# Substitutions in a minibinder against a Conidiobolus coronatus protein

## The starting design

The starting design was a helical minibinder of 94 residues, modelled against the type I restriction enzyme R protein N-terminal domain-containing protein of Conidiobolus coronatus. All structures and effects on binding described here were computed, and none was measured.

Target sequence: MDGKEFLINKINRYRGLPSEFHYETNVTAIVNLLLDICDIRGIYGYIIKDESYMIAVRKSIPSELKYRKGDKLIFKETDKPIRGGYLVEEEKPLLIIECKSHRETSDVFLEKDNAQLVTYMSTLNFPYGVLISEYKASIYKGKYTSRSTNVEHERDIGDIVENIDNLMGFIKKACKYDDV

Starting binder sequence: GEEDVDEMYRIIYELAIAIDEKFAEAKKYVQAIGLANRILRFLRDHPDVEVSKSSIEKMRKILDDVKSGKLKAEDLPIIIEAMQDLLEEMEAQQ

In silico complex, binder last:
């Protein structure tokens, strides 16, 4: 059984549960498998963090934001030089994934979930973000200059089972899987 | 040179901490922290960039004024503009 078929079977099994059992952790499991089959792994120089970071170079974050859970933050591992007497722990941000559970099929994510993702991307300067459920995904793109912080909804991936190749392609692109 | 980049890195790092501790409820907090993180990443990636002593003194004064309470949350736009000017000046060298 190839990894894509296994992922599709997992998604369909979670969709088939009674609505009260559509846990966010089911979506997290889908994302973990998705990243694995896309080869977004530590041995290939990626760092995957399960916590929100609002200041990329240090561990202190605003109390309102630091208690959020369930998110995947994907970085490219870098050398950690010392600057100004600090060991620089800043990694290169690539992709943030927000996992949301839908107890029933929904055509849209909640505005608070959209705003949460935009806030995370804007503070940590992620070039890409995605909201994902067991049904669909919404892709966001960030552009950051000295004068502007712009995070916009770029597009939707409809049914993630029907569009699994599109979803996998986005993950690889956002993480620069073929980056030279 | 390199000493000036290290000094600016320290100043911006401490400024981000001070903004986080004192201005977390401010309207422009997200913009300020995001910008500070962009500056820190730039300094990490470009250790040979020219950082003027006047820029260092300007940012050091801002840091001191945030820590002492002379700059308040409503002054975040002033702090943001200073950081925007700094990043723009550094990027123009590339």
């Amino acid at each position: 059984m190839d990894g894509k078929e296994f992922l599709i079977n997992k998604i369909n099994r979670y969709r088939g549960l009674p609505s009260e059992f559509h846990y966010e952790t089911n979506v997290t499991a889908i994302v973990n498998l998705l990243l694995d089959i896309c080869d977004i792994r530590g041995i290939y120089g990626y760092i995957i963090k399960d916590e929100s970071y609002m200041i990329a170079v240090r561990k202190s974050i605003p109390s309102e934001l630091k208690y959020r859970k369930g998110d995947k933050l994907i970085f490219k591992e870098t050398d950690k030089p010392i600057r100004g007497g600090y060991l620089v722990e800043e990694e290169k941000p690539l992709l943030i994934i927000e996992c949301k559970s839908h107890r029933e099929t929904s055509d849209v994510f909640l505005e608070k979930d959209n705003a949460q993702l935009v806030t995370y991307m804007s503070t940590l300067n992620f070039p890409y973000g995605v909201l994902i459920s067991e049904y669909k995904a919404s892709i966001y793109k960030g552009k950051y200059t000295s004068r502007s912080t712009n995070v916009e909804h770029e597009r939707d991936i409809g049914d993630i089972v029907e569009n699994i190749d599109n979803l996998m392609g986005f993950i690889k692109k956002a993480c620069k899987y073929d980056d030279v | 040179g390199e000493e000036d980049v290290d000094e600016m890195y320290r100043i911006i790092y401490e400024l981000a901490i001070a903004i986080d501790e004192k201005f977390a409820e401010a309207k422009k907090y997200v913009q300020a922290i995001g910008l500070a993180n962009r500056i820190l990443r730039f300094l990490r990636d470009h250790p040979d960039v020219e950082v003027s002593k006047s820029s260092i003194e300007k940012m050091r004064k801002i840091l001191d004024d945030v820590k002492s309470g002379k700059l308040k949350a409503e002054d975040l736009p002033i702090i943001i503009e200073a950081m925007q000017d700094l990043l723009e000046e550094m990027e123009a060298q590339q």

The binder met the target through three helices. On helix 1, Asp6 formed a salt bridge with target Arg83, while Tyr9 and Tyr13 lay against a patch that included target Val57, Tyr86 and Val88. Helix 2 ran past target residues 122 to 125, and its Arg38 reached target Asn125, Tyr144 and Thr149. Helix 4 faced the target loop bearing Ser146 and Arg147.

Each candidate carried one binder substitution and was compared with the incumbent, the best design up to that point.

## p.Gln84Asp

The substitution p.Gln84Asp, in helix 4, was expected to reduce affinity greatly. Gln84 had rested against target Ser146 and Arg147 and hydrogen-bonded to the arginine, whereas the candidate could not be placed reliably on the target. Although an acid might seem a natural partner for arginine, aspartate is shorter and lacks the amide's hydrogen-bond donor, so it probably could not reproduce the fit.

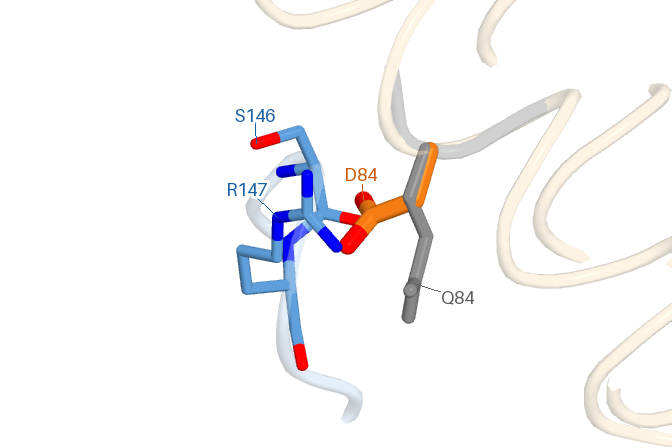
Binder p.Gln84Asp overlaid on the earlier pose beside target Ser146 and Arg147, with the old side chain gray, the new one orange and target residues blue. These views use one predicted model apiece and draw its polar contacts as dashes; some don't hold up in repeat predictions, and the text doesn't count them.

## p.Gln31Glu

With p.Gln31Glu, in helix 2, the candidate outperformed the incumbent in silico. Gln31 had made no consistent target contact, and Glu31 only grazed target Thr149. Elsewhere, binder Asp45 came to rest against target Lys80, while binder Arg10, Glu14 and Tyr29 lost contacts. These shifts did not clearly explain the gain, though a negative charge may suit the neighborhood of target Arg147. Glu31 was carried forward.

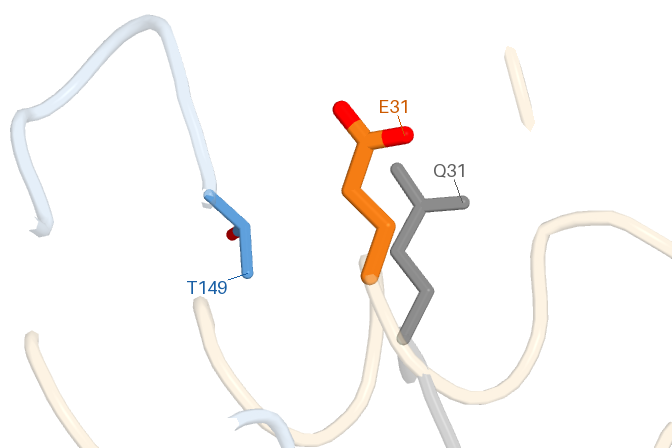
Binder p.Gln31Glu beside target Thr149.

## p.Ile17Val

The helix 1 substitution p.Ile17Val left predicted affinity essentially unchanged. Both side chains only brushed target Val57, so the methyl group removed had probably contributed little. Binder Arg10 gained contact with target Gly84, and binder Asp45 parted from target Lys80. The incumbent kept Ile17.

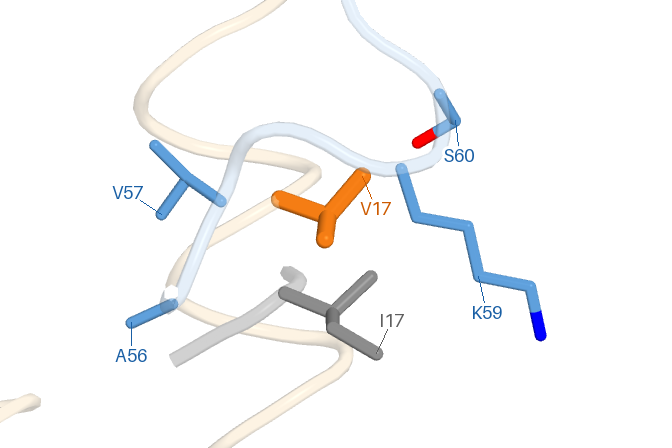
Binder p.Ile17Val with target Ala56, Val57, Lys59 and Ser60.

## p.Glu31Asn

The candidate bearing p.Glu31Asn underperformed by a wide margin in silico. Glu31 had been only marginally in touch with target Thr149, yet with asparagine no dependable binding arrangement emerged. Loss of charge alone was an unlikely cause, because the neutral glutamine had supported a complex. The shorter reach of asparagine, or its weaker tendency to form helix, may have added to the cost.

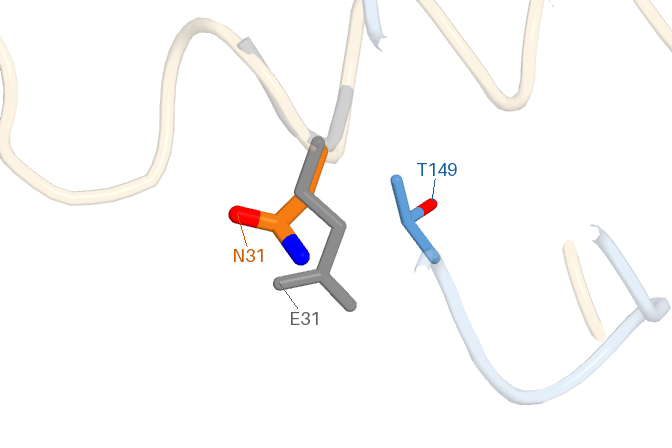
Binder p.Glu31Asn superimposed on the earlier pose near target Thr149.

## p.Leu87Phe

In helix 4, p.Leu87Phe performed on a par with the incumbent in silico. Phenylalanine lay against target Ser146 as leucine had, suggesting room for a larger nonpolar group but no reward for it. Binder Glu88 lost its packing against that serine, and binder Asp45 its contact with target Lys80. Leucine was retained.

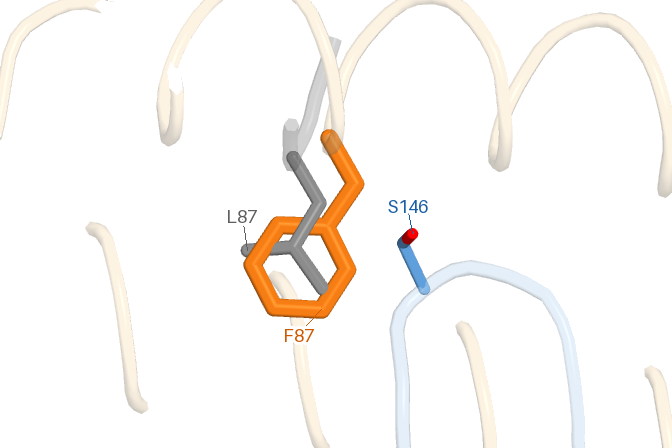
Binder p.Leu87Phe against target Ser146.

## p.Leu40Ala

Shortening a helix 2 side chain through p.Leu40Ala was expected to reduce affinity. Binder Leu40 had touched target Val57 in the starting design but had no persistent partner in the incumbent, and Ala40 had none either. Binder Arg10 and Glu14 even regained contact with target Tyr86. The contacts therefore left the decline unexplained; leucine may have filled space at the interface or supported the binder's own fold.

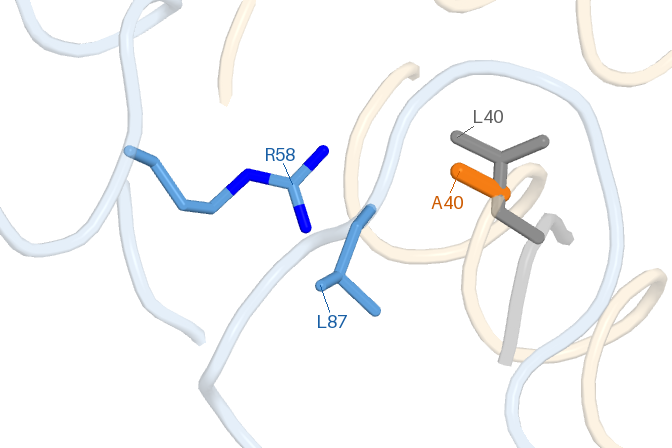
Binder p.Leu40Ala with target Arg58 and Leu87.

## p.Gln84Phe

A large fall in affinity was predicted for p.Gln84Phe. The incumbent's glutamine had both leaned on and hydrogen-bonded to target Arg147, but the candidate's position on the target was uncertain. An aromatic ring can stack against arginine, yet it cannot replace the amide's hydrogen bonds, and its bulk may have fitted this loop poorly.

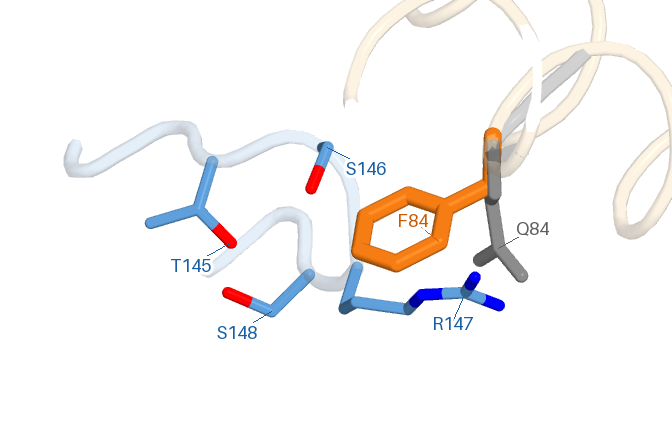
Binder p.Gln84Phe placed on the earlier pose beside target Thr145, Ser146, Arg147 and Ser148.

## p.Gly34Gln

The helix 2 candidate p.Gly34Gln underperformed severely in silico. Gly34 had formed a hydrogen bond to target Asn125 through its backbone, and with glutamine there no credible complex was obtained. Glycine is usually unfavorable within a helix, but it lets another surface approach very closely. A long side chain probably obstructed that approach.

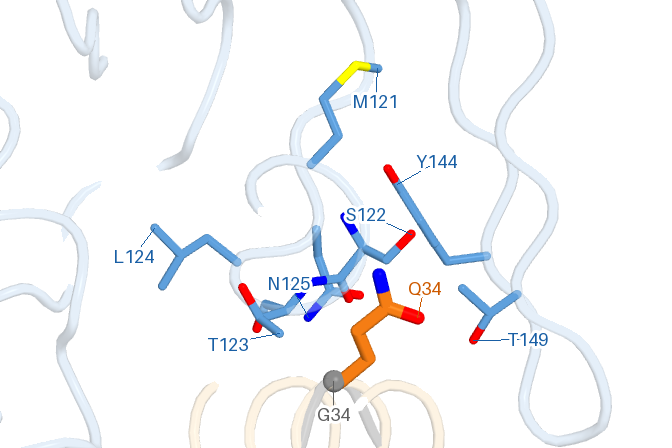
Binder p.Gly34Gln overlaid on the earlier pose among target residues 121 to 125, Tyr144 and Thr149.

## p.Asn37Phe

One turn further along helix 2, p.Asn37Phe was expected to reduce affinity sharply. Asn37 had hydrogen-bonded to the backbone of target Thr123. Phe37 instead packed against target Leu124, and binder Asp45 lost touch with target Lys80. The new hydrophobic contact apparently could not compensate for leaving a backbone group without its polar partner.

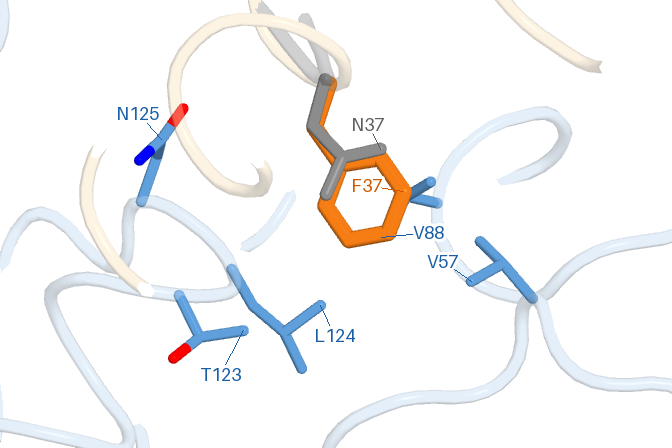
Binder p.Asn37Phe with target Val57, Val88, Thr123, Leu124 and Asn125.

## p.Leu87Gln

In silico, p.Leu87Gln fell far behind the incumbent. Binder Leu87 had sat against target Ser146, whereas the glutamine candidate had no well-defined placement. Since phenylalanine had been tolerated, this position seemed to need a nonpolar side chain, despite facing a polar residue. Such a group may also help hold helix 4 against the rest of the binder.

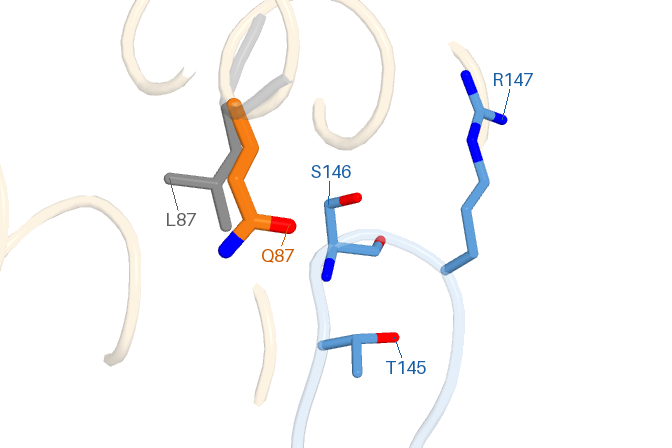
Binder p.Leu87Gln superimposed on the earlier pose near target Thr145, Ser146 and Arg147.

## p.Glu31Lys

The charge reversal p.Glu31Lys was expected to reduce affinity substantially. The light contact between Glu31 and target Thr149 gave way to a complex that could not be modelled with confidence. Repulsion from nearby target Arg147 was a plausible cause. Taken together, the residues tried here suggested that negative charge helped and that, among neutral amides, the longer one fitted better.

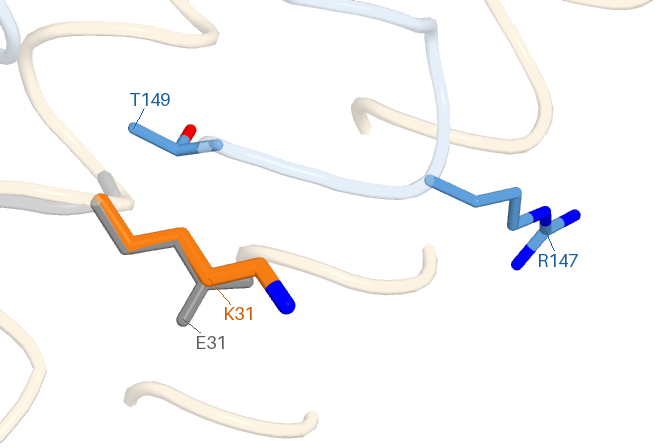
Binder p.Glu31Lys placed on the earlier pose near target Arg147 and Thr149.

## p.Ile33Thr

The candidate with p.Ile33Thr, in helix 2, underperformed markedly in silico. Ile33 had nestled against target Val57 and Thr123, and the threonine variant found no convincing position on the target. Threonine keeps the branched shape of isoleucine but is smaller and carries a hydroxyl, so it probably covered this largely nonpolar patch less well.

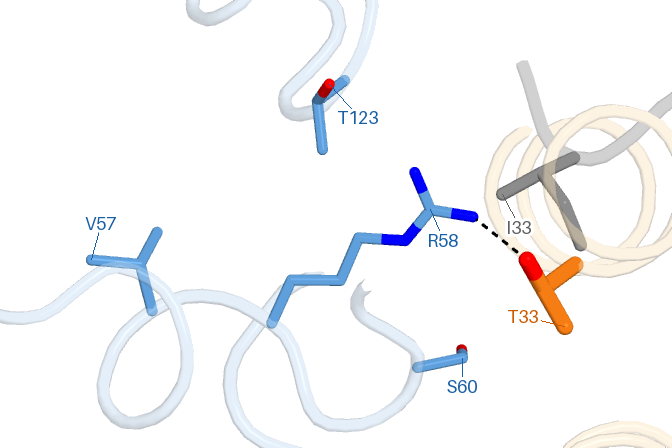
Binder p.Ile33Thr with target Val57, Arg58, Ser60 and Thr123.

## p.Glu88Tyr

Lower affinity was expected from p.Glu88Tyr in helix 4. Glu88 had packed against target Ser146 and Arg147, hydrogen-bonding to the first and forming a salt bridge with the second. Tyr88 merely skimmed both. Binder Arg10 and Glu14 regained target Tyr86 and binder Asp45 left target Lys80, but the lost polar interactions at position 88 were the likelier cause.

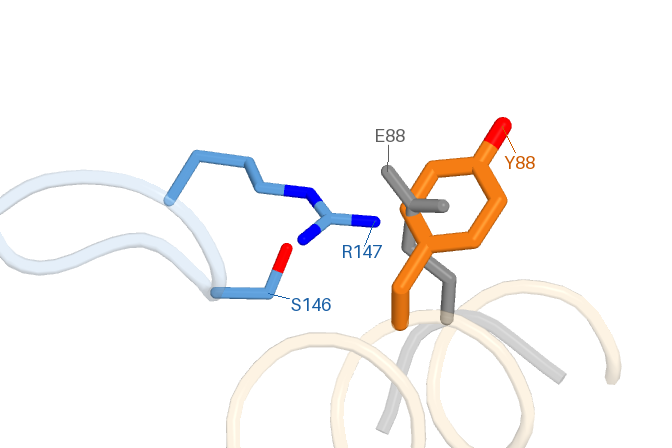
Binder p.Glu88Tyr beside target Ser146 and Arg147.

## p.Glu88Asp

The substitution p.Glu88Asp underperformed heavily in silico. Where glutamate had engaged both target Ser146 and Arg147, the aspartate candidate yielded no trustworthy complex. The charge was unchanged, so the missing methylene, and perhaps aspartate's poorer helix propensity, seemed responsible. That the neutral tyrosine had cost less also argued against charge as the only requirement.

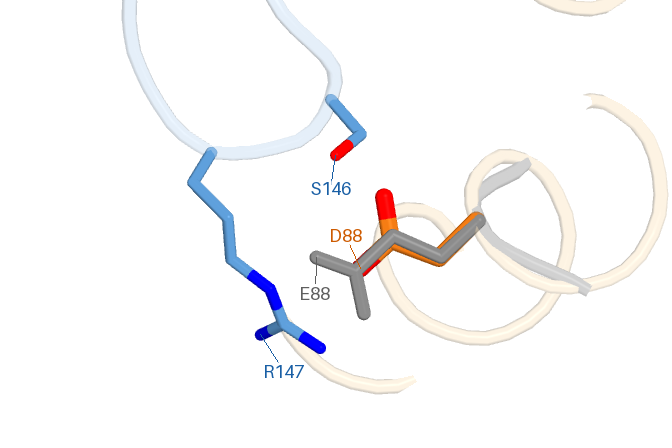
Binder p.Glu88Asp overlaid on the earlier pose beside target Ser146 and Arg147.

## p.Val30Ala

In helix 2, p.Val30Ala was expected to enhance affinity. Val30 had rested on target Ser122 and Thr123, whereas Ala30 lay against target Thr119. Binder Gln84 gained a hydrogen bond to the backbone of target Arg147, although binder Glu88 lost target Ser146 and binder Asp45 lost target Lys80. The smaller, helix-favoring alanine may have let the binder settle more comfortably against the target helix. Ala30 joined Glu31 in the incumbent.

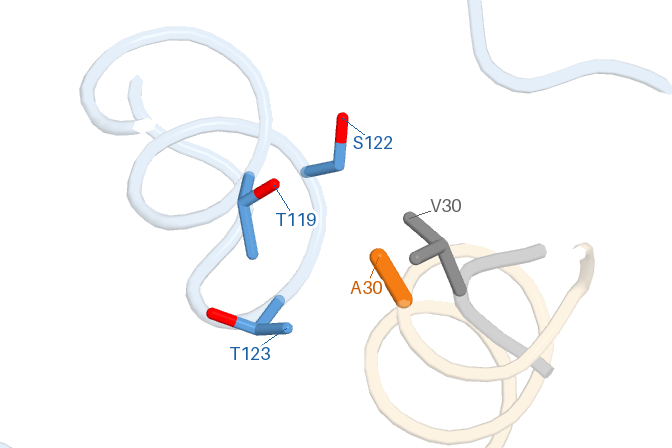
Binder p.Val30Ala with target Thr119, Ser122 and Thr123.

## p.Gln84Leu

Against this incumbent, p.Gln84Leu underperformed badly in silico. Gln84 had packed against target Ser146 and Arg147, with hydrogen bonds to the arginine that included its backbone. With leucine, the binding arrangement became uncertain. Leucine is close to glutamine in size and suits helices, so this result, alongside those for aspartate and phenylalanine, pointed to a need for the amide itself.

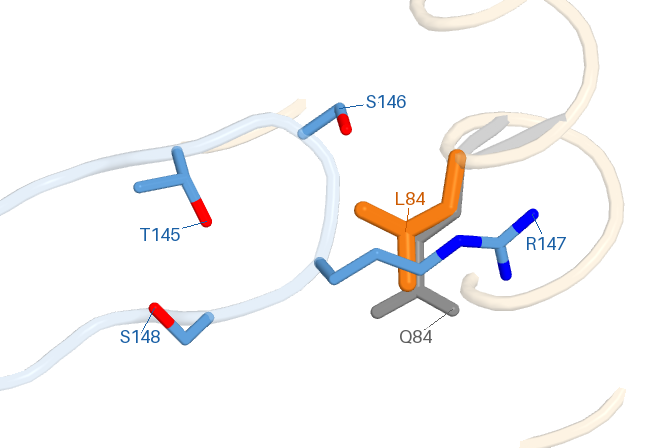
Binder p.Gln84Leu superimposed on the earlier pose beside target Thr145, Ser146, Arg147 and Ser148.

## p.Asp20Asn

The helix 1 substitution p.Asp20Asn was expected to reduce affinity considerably. Asp20 had made only glancing contact with target Ile55 and Val57, while Asn20 packed against Ile55. Binder Arg10 and Glu14 regained target Tyr86, and binder Arg41 bonded to the backbone of target Leu124. However, binder Gly34 and Arg38 both lost their hydrogen bonds to target Asn125. Removing the charge, perhaps attracted to nearby target Lys59, may have shifted the binder away from those bonds.

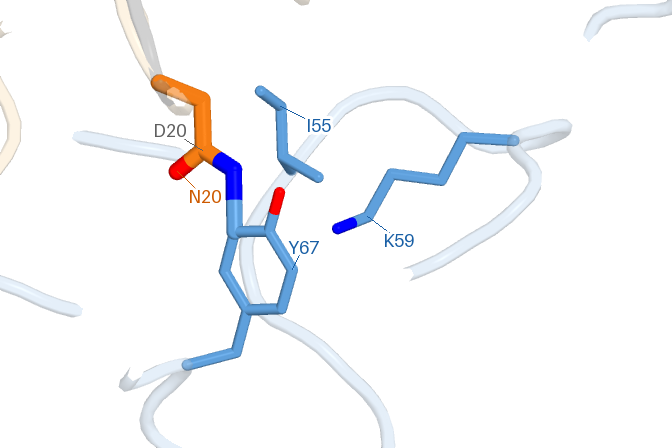
Binder p.Asp20Asn, with the earlier binder laid onto the new pose, near target Ile55, Lys59 and Tyr67.

## The final design

The best design combined p.Gln31Glu and p.Val30Ala. It far outperformed the starting design in silico, and its interface was predicted with confidence.

Final binder sequence: GEEDVDEMYRIIYELAIAIDEKFAEAKKYAEAIGLANRILRFLRDHPDVEVSKSSIEKMRKILDDVKSGKLKAEDLPIIIEAMQDLLEEMEAQQ

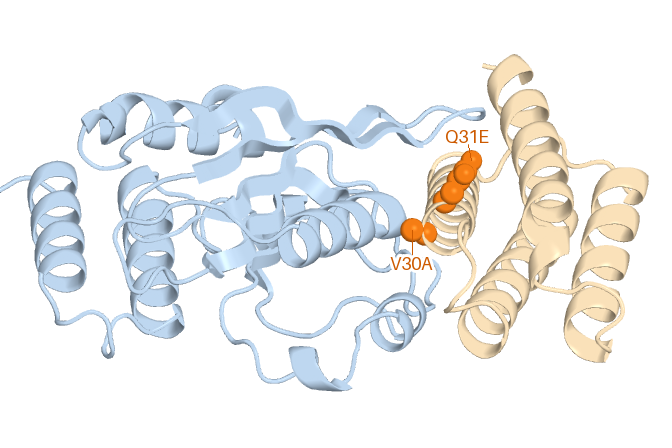
The final complex, with the target pale blue, the binder pale orange and the side chains that differ from the start shown as orange spheres.

## What the predictions favored for this target

The predictions favored a close approach of binder helix 2 to target residues 119 to 125. This called for a small alanine at position 30, a hydrophobic isoleucine at 33, glycine at 34 beside target Asn125, and asparagine at 37 to bond with the backbone of target Thr123. Binder Arg38 tied this region to target Tyr144, Thr145 and Thr149, although it was never varied.

At the target's Ser146 and Arg147 loop, the preferred binder residues were glutamine at 84, a nonpolar leucine or phenylalanine at 87, and the full-length glutamate at 88. The salt bridge from binder Asp85 to target Arg147 persisted untested, as did the contacts of binder Asp6 and Tyr9 with target Arg83.

Sparse contact did not make a position free to change: binder Glu31, Asp20 and Leu40 were all preferred to their alternatives, although position 17 tolerated valine. The changes to avoid were added bulk at 34 or 37, polar residues at 33 or 87, asparagine at 20 or 31, lysine at 31, alanine at 40, and replacement of Gln84 or Glu88, even by a shorter acid.